How does a binder grip a greasy patch with charged groups at its edge? That is the problem posed by this site on a Nitrosopumilus output domain-containing protein from Nitrososphaerota, whose helices offer nonpolar side chains beside glutamates and lysines that need water or a polar partner.

Here is the target: MDIDDVQIKKALVAFSIEKALLEMGEPVFQKVTEILKNDYNCYVPDCYDHPEYLKRVLADLYGNAHTAIISSIKESLREFSHQTPVQKFLVALE

Our starting binder is a nanobody: QVQLQESGGGLVQAGGSLRLSCAASGSVRGFKAMGWYRQAPGKQREFVAISLITYTIYAGSVKGRFTISRDNAKNTVYLQMNSLEPEDTAVYYCNVYYEHFRYWGQGTQVTVSA

Structure prediction before any mutation:
């Protein structure tokens, strides 16, 4: 069953971000979400529309190690990467 | 492999409440998103609600009336449906997103009479 609903695409992107951050640890998740809220007024589901905020926060906090987090997000979404909105999100995050 | 078992559907009068359950079994240790879709006769399947790891998302038509929750120890997602209206009549499908695959339940019928 293909994903047709924009809300579900947003939800699956949000899930992939949550999973990747929590795999790094609860303190990583808390720090990233805190900065997104404080500096960008952005919650994790909003990163669907603002991947540049997430990329900036990850690169600033973790430097080169942020590529591992991005890779985890890409892997979680690989079965949906052919869908244009998901593809655009992933390209913007690279 | 993930297997889903839904329960809790039935017939209820308008204004009433129902609670749906969906238990996931099989190889399901780890993070997963769990949610609900519905399909009324002659209509396309539509999103109802989903529980992510820390966030929830609701369709506008059910926000304030439906509440999604989960018990991670039991790998079970619940949908509490209050203030039911005849327009809520549909087959409700459990959906789980786990390790980049989506899994579907068989559906449970909810019928709301005037």
């Amino acid at each position: 069953m293909d994903i047709d609903d924009v809300q579900i695409k947003k939800a699956l992107v949000a899930f992939s971000i949550e999973k990747a951050l929590l795999e790094m640890g609860e303190p990583v998740f808390q720090k990233v979400t805190e900065i997104l809220k404080n500096d960008y007024n952005c919650y994790v589901p909003d990163c669907y529309d603002h991947p540049e905020y997430l990329k900036r926060v990850l690169a600033d906090l973790y430097g080169n190690a942020h590529t591992a987090i991005i890779s985890s997000i890409k892997e979680s979404l690989r079965e949906f990467s052919h869908q244009t909105p998901v593809q655009k999100f992933l390209v913007a995050l690279e | 492999q993930v297997q889903l078992q839904e329960s809790g559907g039935g017939l209820v009068q308008a204004g009433g409440s129902l609670r749906l359950s969906c238990a996931a079994s099989g190889s399901v240790r780890g993070f997963k998103a769990m949610g609900w879709y519905r399909q009324a006769p002659g209509k396309q399947r539509e999103f109802v609600a989903i529980s992510l790891i820390t966030y929830t998302i609701y369709a506008g038509s059910v926000k304030g009336r439906f509440t999604i929750s989960r018990d991670n120890a039991k790998n079970t997602v619940y949908l509490q449906m209050n203030s039911l209206e005849p327009e809520d009549t549909a087959v409700y499908y459990c959906n789980v997103y786990y390790e980049h695959f989506r899994y579907w339940g068989q559906g449970t019928q909810v019928t709301v009479s005037a």

All the structures and binding effects we discuss are computed, not measured. Numbering runs sequentially along each chain and follows no antibody scheme.

At the outset, Phe31 and Ala33 of the binder's CDR1, Ile53 of CDR2 and Tyr97 of CDR3 surround target Phe15. CDR2 also hydrogen-bonds to target Glu18, while the framework covers target Ile8. Each round is judged against the working design, the best one so far.

## Round 1: Y58F

Does Y58F, in CDR2, damage binding to the target? It does; predicted binding suffers greatly.

Binder Tyr58 only grazes target Gln7, and phenylalanine finds no steady partner. Yet the pose shifts, and binder Phe31 loses target Phe15, Lys19 and Leu22. That loss may be the cost, though the local contacts do not explain why removing a hydroxyl moves the binder. We keep the starting design.

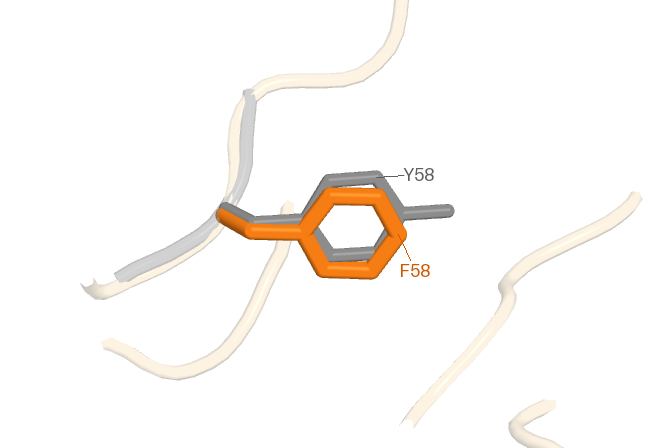
Y58F, with the old binder laid onto the new pose, has the old side chain in gray and the new in orange; target residues, blue in close-ups, are too distant to appear here. Throughout, dashed lines are the polar contacts of just the one model drawn; the text follows the consensus of the predictions, so the two can differ.

## Round 2: I53R/F101Y

What impact does I53R/F101Y have on binding strength? Computed strength falls sharply.

Binder Ile53 lies against target Phe15, Glu18, Lys19 and Leu22, whereas Phe101 in CDR3 just brushes target Glu79. The variant cannot be placed reliably. A charged arginine plausibly disrupts the nonpolar contact, but we cannot separate the swaps.

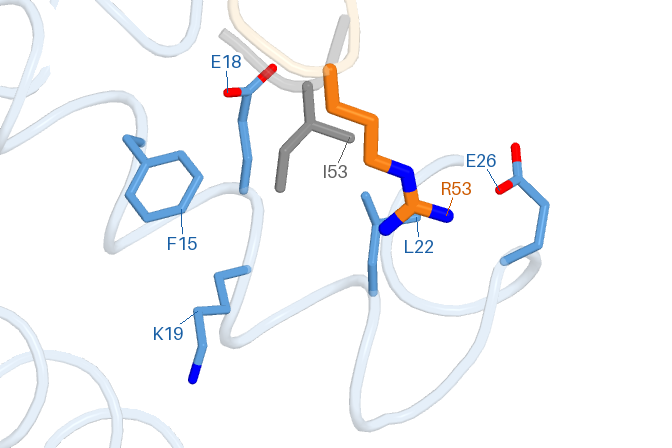
I53R, laid onto the earlier pose, beside target Phe15, Glu18, Lys19, Leu22 and Glu26.

## Round 3: I57F/R102Q

Is the interaction likely to be reinforced by I57F/R102Q? Yes, it is predicted to strengthen, and both swaps enter the working design.

In CDR2, Ile57 touches target Ala11; the broader phenylalanine also reaches target Lys10 and Pro45. In CDR3, Arg102 rests on target Ile3 and Phe80, while glutamine only skims Phe80. The ring's wider coverage is an attractive explanation, although neither swap is tested alone.

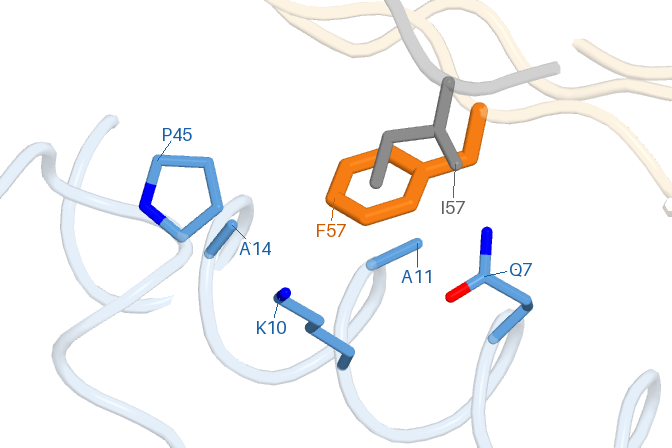
I57F near target Lys10, Ala11, Ala14 and Pro45.

## Round 4: T54A/Y55R

Suppose CDR2 carried T54A/Y55R. Would the nanobody become a poorer binder? Yes, a far poorer one, by prediction.

Binder Thr54 hydrogen-bonds to target Glu18 through both backbone and side chain, and touches target Phe29. Alanine keeps only the backbone bond. Binder Tyr55 covers target Glu18, Val44 and Pro45, but arginine retains just Pro45. Notice that a positive charge near a glutamate does not guarantee a salt bridge.

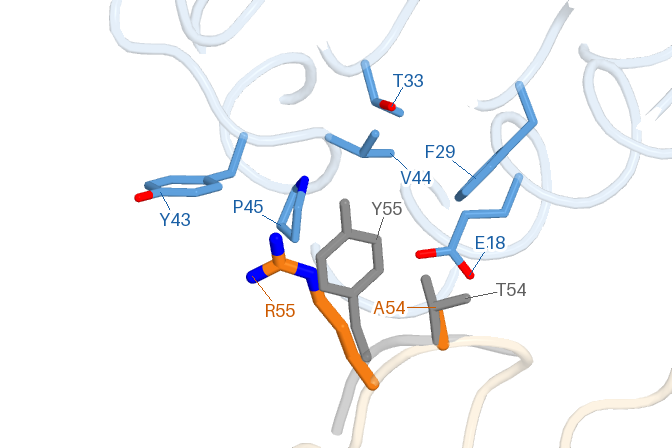
T54A/Y55R with target Glu18, Phe29, Val44 and Pro45.

## Round 5: I53L/F57Y

Does I53L/F57Y harm binding? It does; modelled binding weakens.

Leucine at binder position 53 keeps all of isoleucine's partners, including the backbone bond to target Glu18. Tyrosine at 57 holds target Ala11 and Pro45 but lets go of Lys10. That loss or a subtler mismatch in shape could matter; such similar contacts settle little.

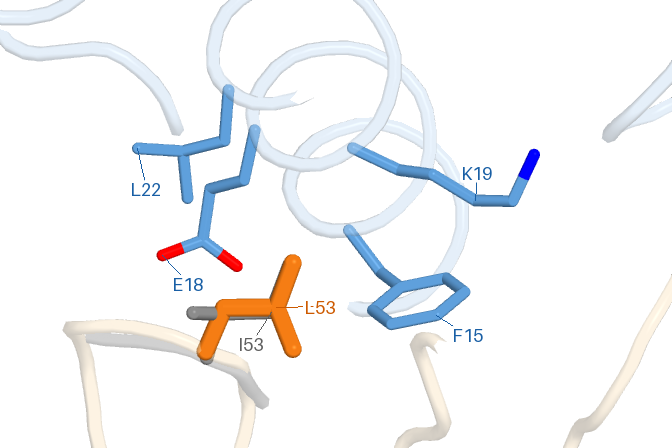
I53L against target Phe15, Glu18, Lys19 and Leu22.

## Round 6: L52Y

How does L52Y affect binding strength? Predicted strength drops steeply.

Leu52 of CDR2 sits against the target helix at Ala11, Ala14, Phe15 and Glu18. With tyrosine there, no dependable pose emerges. We can infer that a long, rigid ring has too little room so close to the helix.

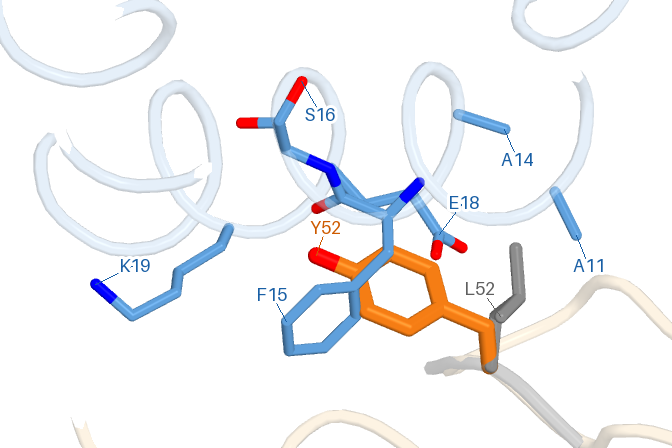
L52Y, laid onto the earlier pose, facing target Ala11, Ala14, Phe15 and Glu18.

## Round 7: K32S/L52G

Is K32S/L52G likely to reinforce the interaction? Yes, computed binding improves, and we carry both swaps forward.

In CDR1, serine grazes target Phe15 much as lysine does. Glycine gives up binder Leu52's contacts, but binder Phe31 regains target Phe15 and binder Ile50 reaches target Ala11. The backbone bond from binder Ile53 to target Glu18 disappears, as does a possibly repulsive approach of binder Glu46 to target Asp4. Perhaps less bulk lets the neighbours settle, though serine may contribute too.

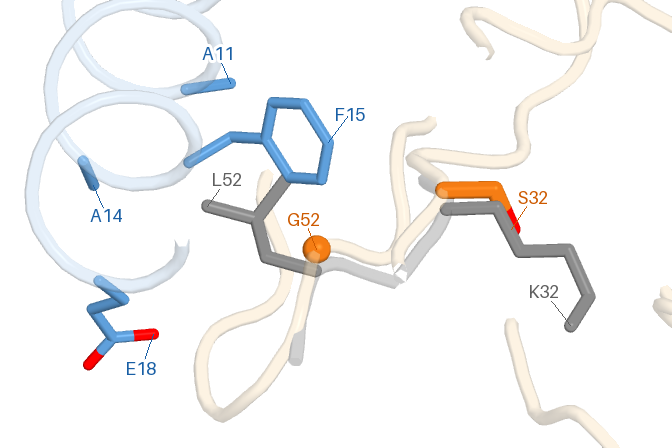
K32S/L52G with target Ala11, Ala14, Phe15 and Glu18.

## Round 8: Y55S/F57L

Suppose we introduce Y55S/F57L. Is the binder poorer for it? Yes, it is expected to be much poorer.

Serine at binder position 55 hydrogen-bonds to target Glu18 but lacks tyrosine's contact with target Pro45. Leucine at 57 keeps target Lys10 and Ala11, and likewise loses Pro45. New hydrogen bonds apparently cannot repay the loss of both rings.

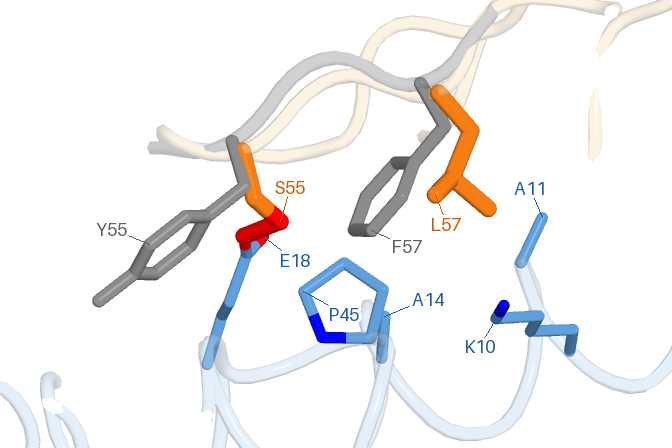
Y55S/F57L, with the old binder laid onto the new pose, near target Lys10, Ala11, Glu18 and Pro45.

## Round 9: Y97A

Would Y97A damage binding? It would; predicted binding suffers badly.

Tyr97 in CDR3 does two jobs: it nestles against target Phe15, Ser76 and Phe80, and hydrogen-bonds to the Ser76 backbone. The alanine variant has no trustworthy pose, presumably because a methyl group can do neither job.

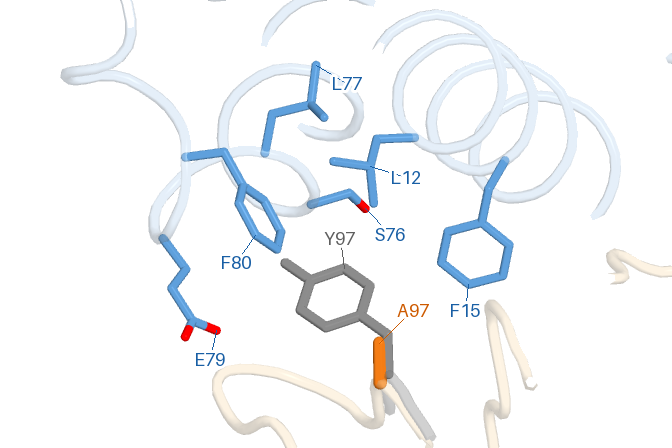
Y97A, laid onto the earlier pose, among target Leu12, Phe15, Ser76 and Phe80.

## Round 10: Y55F/F57I

What does Y55F/F57I do to binding strength? Modelled strength decreases greatly.

Phenylalanine at binder position 55 keeps target Glu18 and Pro45 and adds Ala11, Ala14 and Phe15. Isoleucine at 57 stays on target Ala11 but trades Lys10 and Pro45 for Gln7. Losing the ring at 57, the hydroxyl at 55, or both may outweigh the added contact.

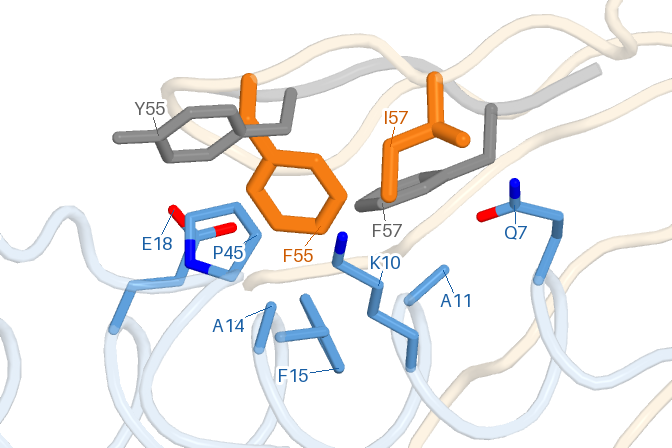
Y55F/F57I with target Gln7, Lys10, Ala11, Phe15, Glu18 and Pro45.

## Round 11: H100V

Is H100V likely to strengthen the interaction? No, it is predicted to undermine it severely.

His100 in CDR3 touches target Glu75 and hydrogen-bonds to its backbone. Valine touches target Glu75 and Arg78, but its side chain cannot form that bond. Binder Tyr97 also loses target Phe15 and its bond to target Ser76, suggesting that the damage spreads along the loop.

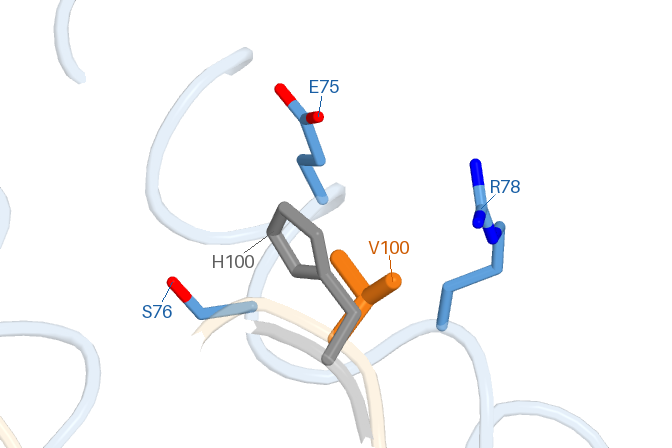
H100V beside target Glu75, Ser76 and Arg78.

## Round 12: I53R/H100Y

Imagine I53R/H100Y in place. Would this be a poorer binder? Yes, a far poorer one in the computation.

Binder Arg53 forms a salt bridge with target Glu26 and a backbone bond to Glu18, but abandons isoleucine's contacts with target Phe15, Lys19 and Leu22. Binder Tyr100 hydrogen-bonds to target Lys19 instead of the Glu75 backbone, and binder Tyr97 again loses its bond to target Ser76. The new polar links seem poor compensation.

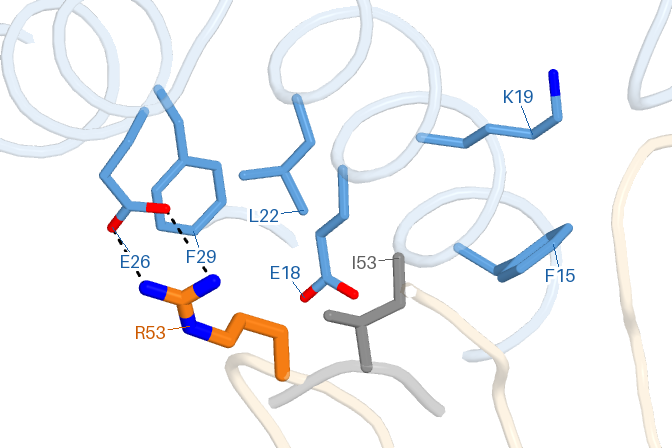
I53R among target Phe15, Glu18, Leu22, Glu26 and Phe29.

## Round 13: F57Y/Y97F

Does F57Y/Y97F hurt binding? It does; computed binding deteriorates sharply.

One ring gains a hydroxyl and another loses one. Binder Tyr57 keeps phenylalanine's partners. Binder Phe97 lies against target Leu12, Phe15 and Phe80 but cannot bond to the Ser76 backbone, while binder His100 switches its bond from target Glu75 to Arg78. The missing hydroxyl is a reasonable suspect, though Tyr57 also features in the setback of round 5.

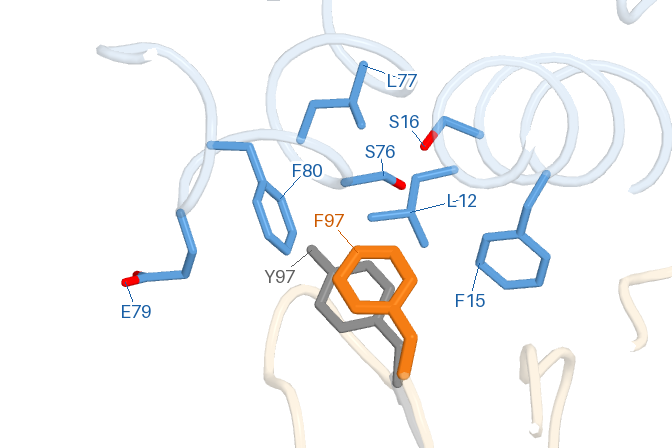
Y97F with target Leu12, Phe15, Ser76 and Phe80.

## Round 14: I53A/F57N

How does binding strength respond to I53A/F57N? It is predicted to plunge.

Binder Ile53 covers the patch around target Phe15 and Leu22, and binder Phe57 spans target Lys10, Ala11 and Pro45. Shrinking one and making the other polar probably strips CDR2 of too much nonpolar surface; no convincing complex results.

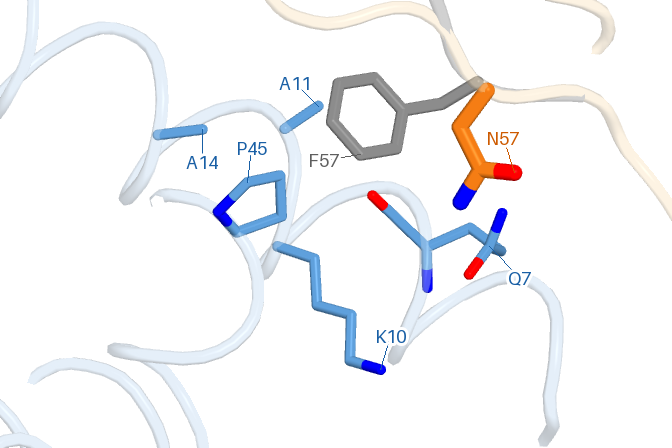
F57N, laid onto the earlier pose, near target Lys10, Ala11 and Pro45.

## Round 15: I53F/Y55H

Should we expect I53F/Y55H to reinforce the interaction? No, modelled binding is greatly weakened.

The pose becomes uncertain, so we have only the old contacts to reason from. A ring may fit badly where binder Ile53 meets target Phe15 and Leu22, and the smaller, more polar histidine may cover target Glu18 and Pro45 less well than tyrosine.

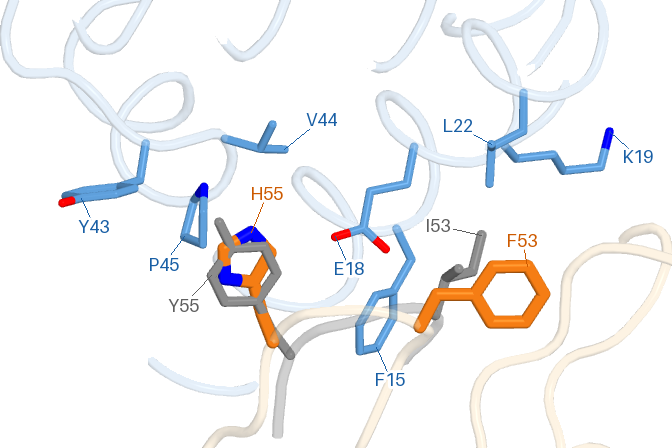
I53F/Y55H, laid onto the earlier pose, with target Phe15, Glu18, Leu22 and Pro45.

## Round 16: A33L

Suppose A33L were present. Would the binder become poorer? No, it is predicted to be better, and the swap joins the working design.

Ala33 in CDR1 touches target Phe15. Leucine preserves that contact and extends to target Leu12, while binder Tyr97 picks up target Glu79. The longer side chain likely fills spare room beside the nonpolar patch.

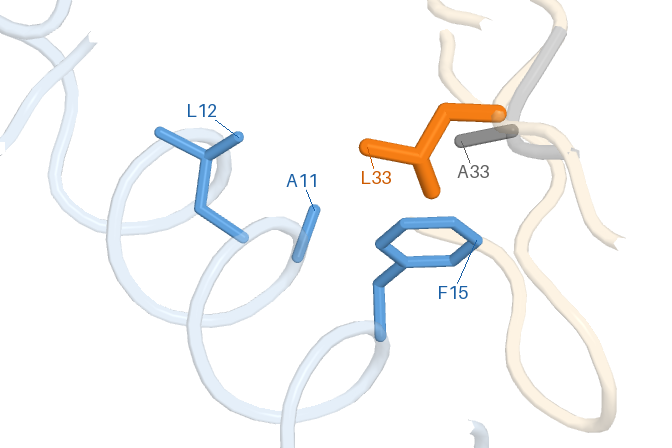
A33L against target Ala11, Leu12 and Phe15.

## Round 17: Y55W/F57L

Does Y55W/F57L damage binding? It does; predicted binding suffers heavily.

Binder Trp55 keeps tyrosine's partners, target Glu18, Tyr43 and Pro45, adds Ala11, Ala14 and Phe15, and hydrogen-bonds to Glu18. Binder Leu57 retains phenylalanine's partners. But look at the neighbours: binder Phe47 and Ile50 lose target Ile8, and binder Ile53 loses target Phe15. The swaps may win local contact at the expense of the wider fit.

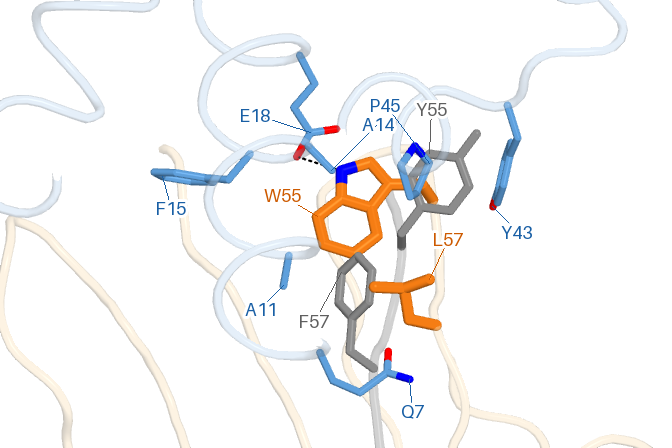
Y55W/F57L with target Ala11, Phe15, Glu18, Tyr43 and Pro45.

## What does this target want?

The best design comes from round 16, carries K32S/A33L/L52G/I57F/R102Q, and is predicted to bind far better than the start.

Its sequence is: QVQLQESGGGLVQAGGSLRLSCAASGSVRGFSLMGWYRQAPGKQREFVAISGITYTFYAGSVKGRFTISRDNAKNTVYLQMNSLEPEDTAVYYCNVYYEHFQYWGQGTQVTVSA

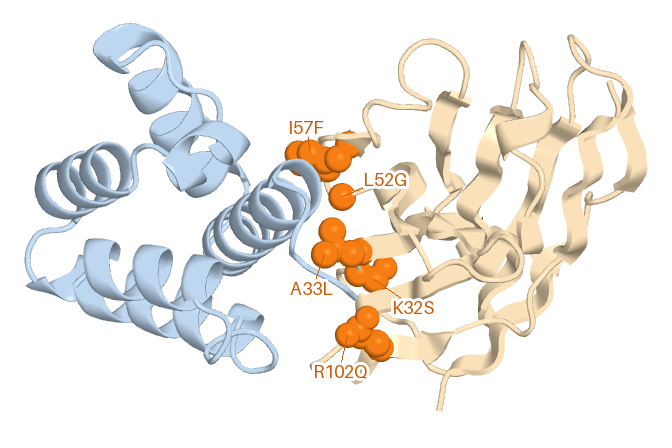
The whole final complex, with the target pale blue, the binder pale orange and side chains that differ from the start as orange spheres.

The predictions favor a nonpolar collar around target Phe15, built from binder Phe31, Leu33, Ile53 and Tyr97, with binder Phe47 and Ile50 covering target Ile8. They favor the binder's aromatic Tyr55 and Phe57 at target Pro45, and little bulk at binder position 52. The preferred polar links run from binder Thr54 to target Glu18, binder Tyr97 to the target Ser76 backbone, and binder His100 to target Glu75.

In the binder, the predictions argue against tyrosine at 52, alanine at 97, valine at 100 and removing the hydroxyl of Tyr58. Less directly, since the swaps come in pairs, they discourage replacing Ile53, Thr54, Tyr55 or Phe57. Above all, they favor added contact that leaves the collar and these hydrogen bonds in place.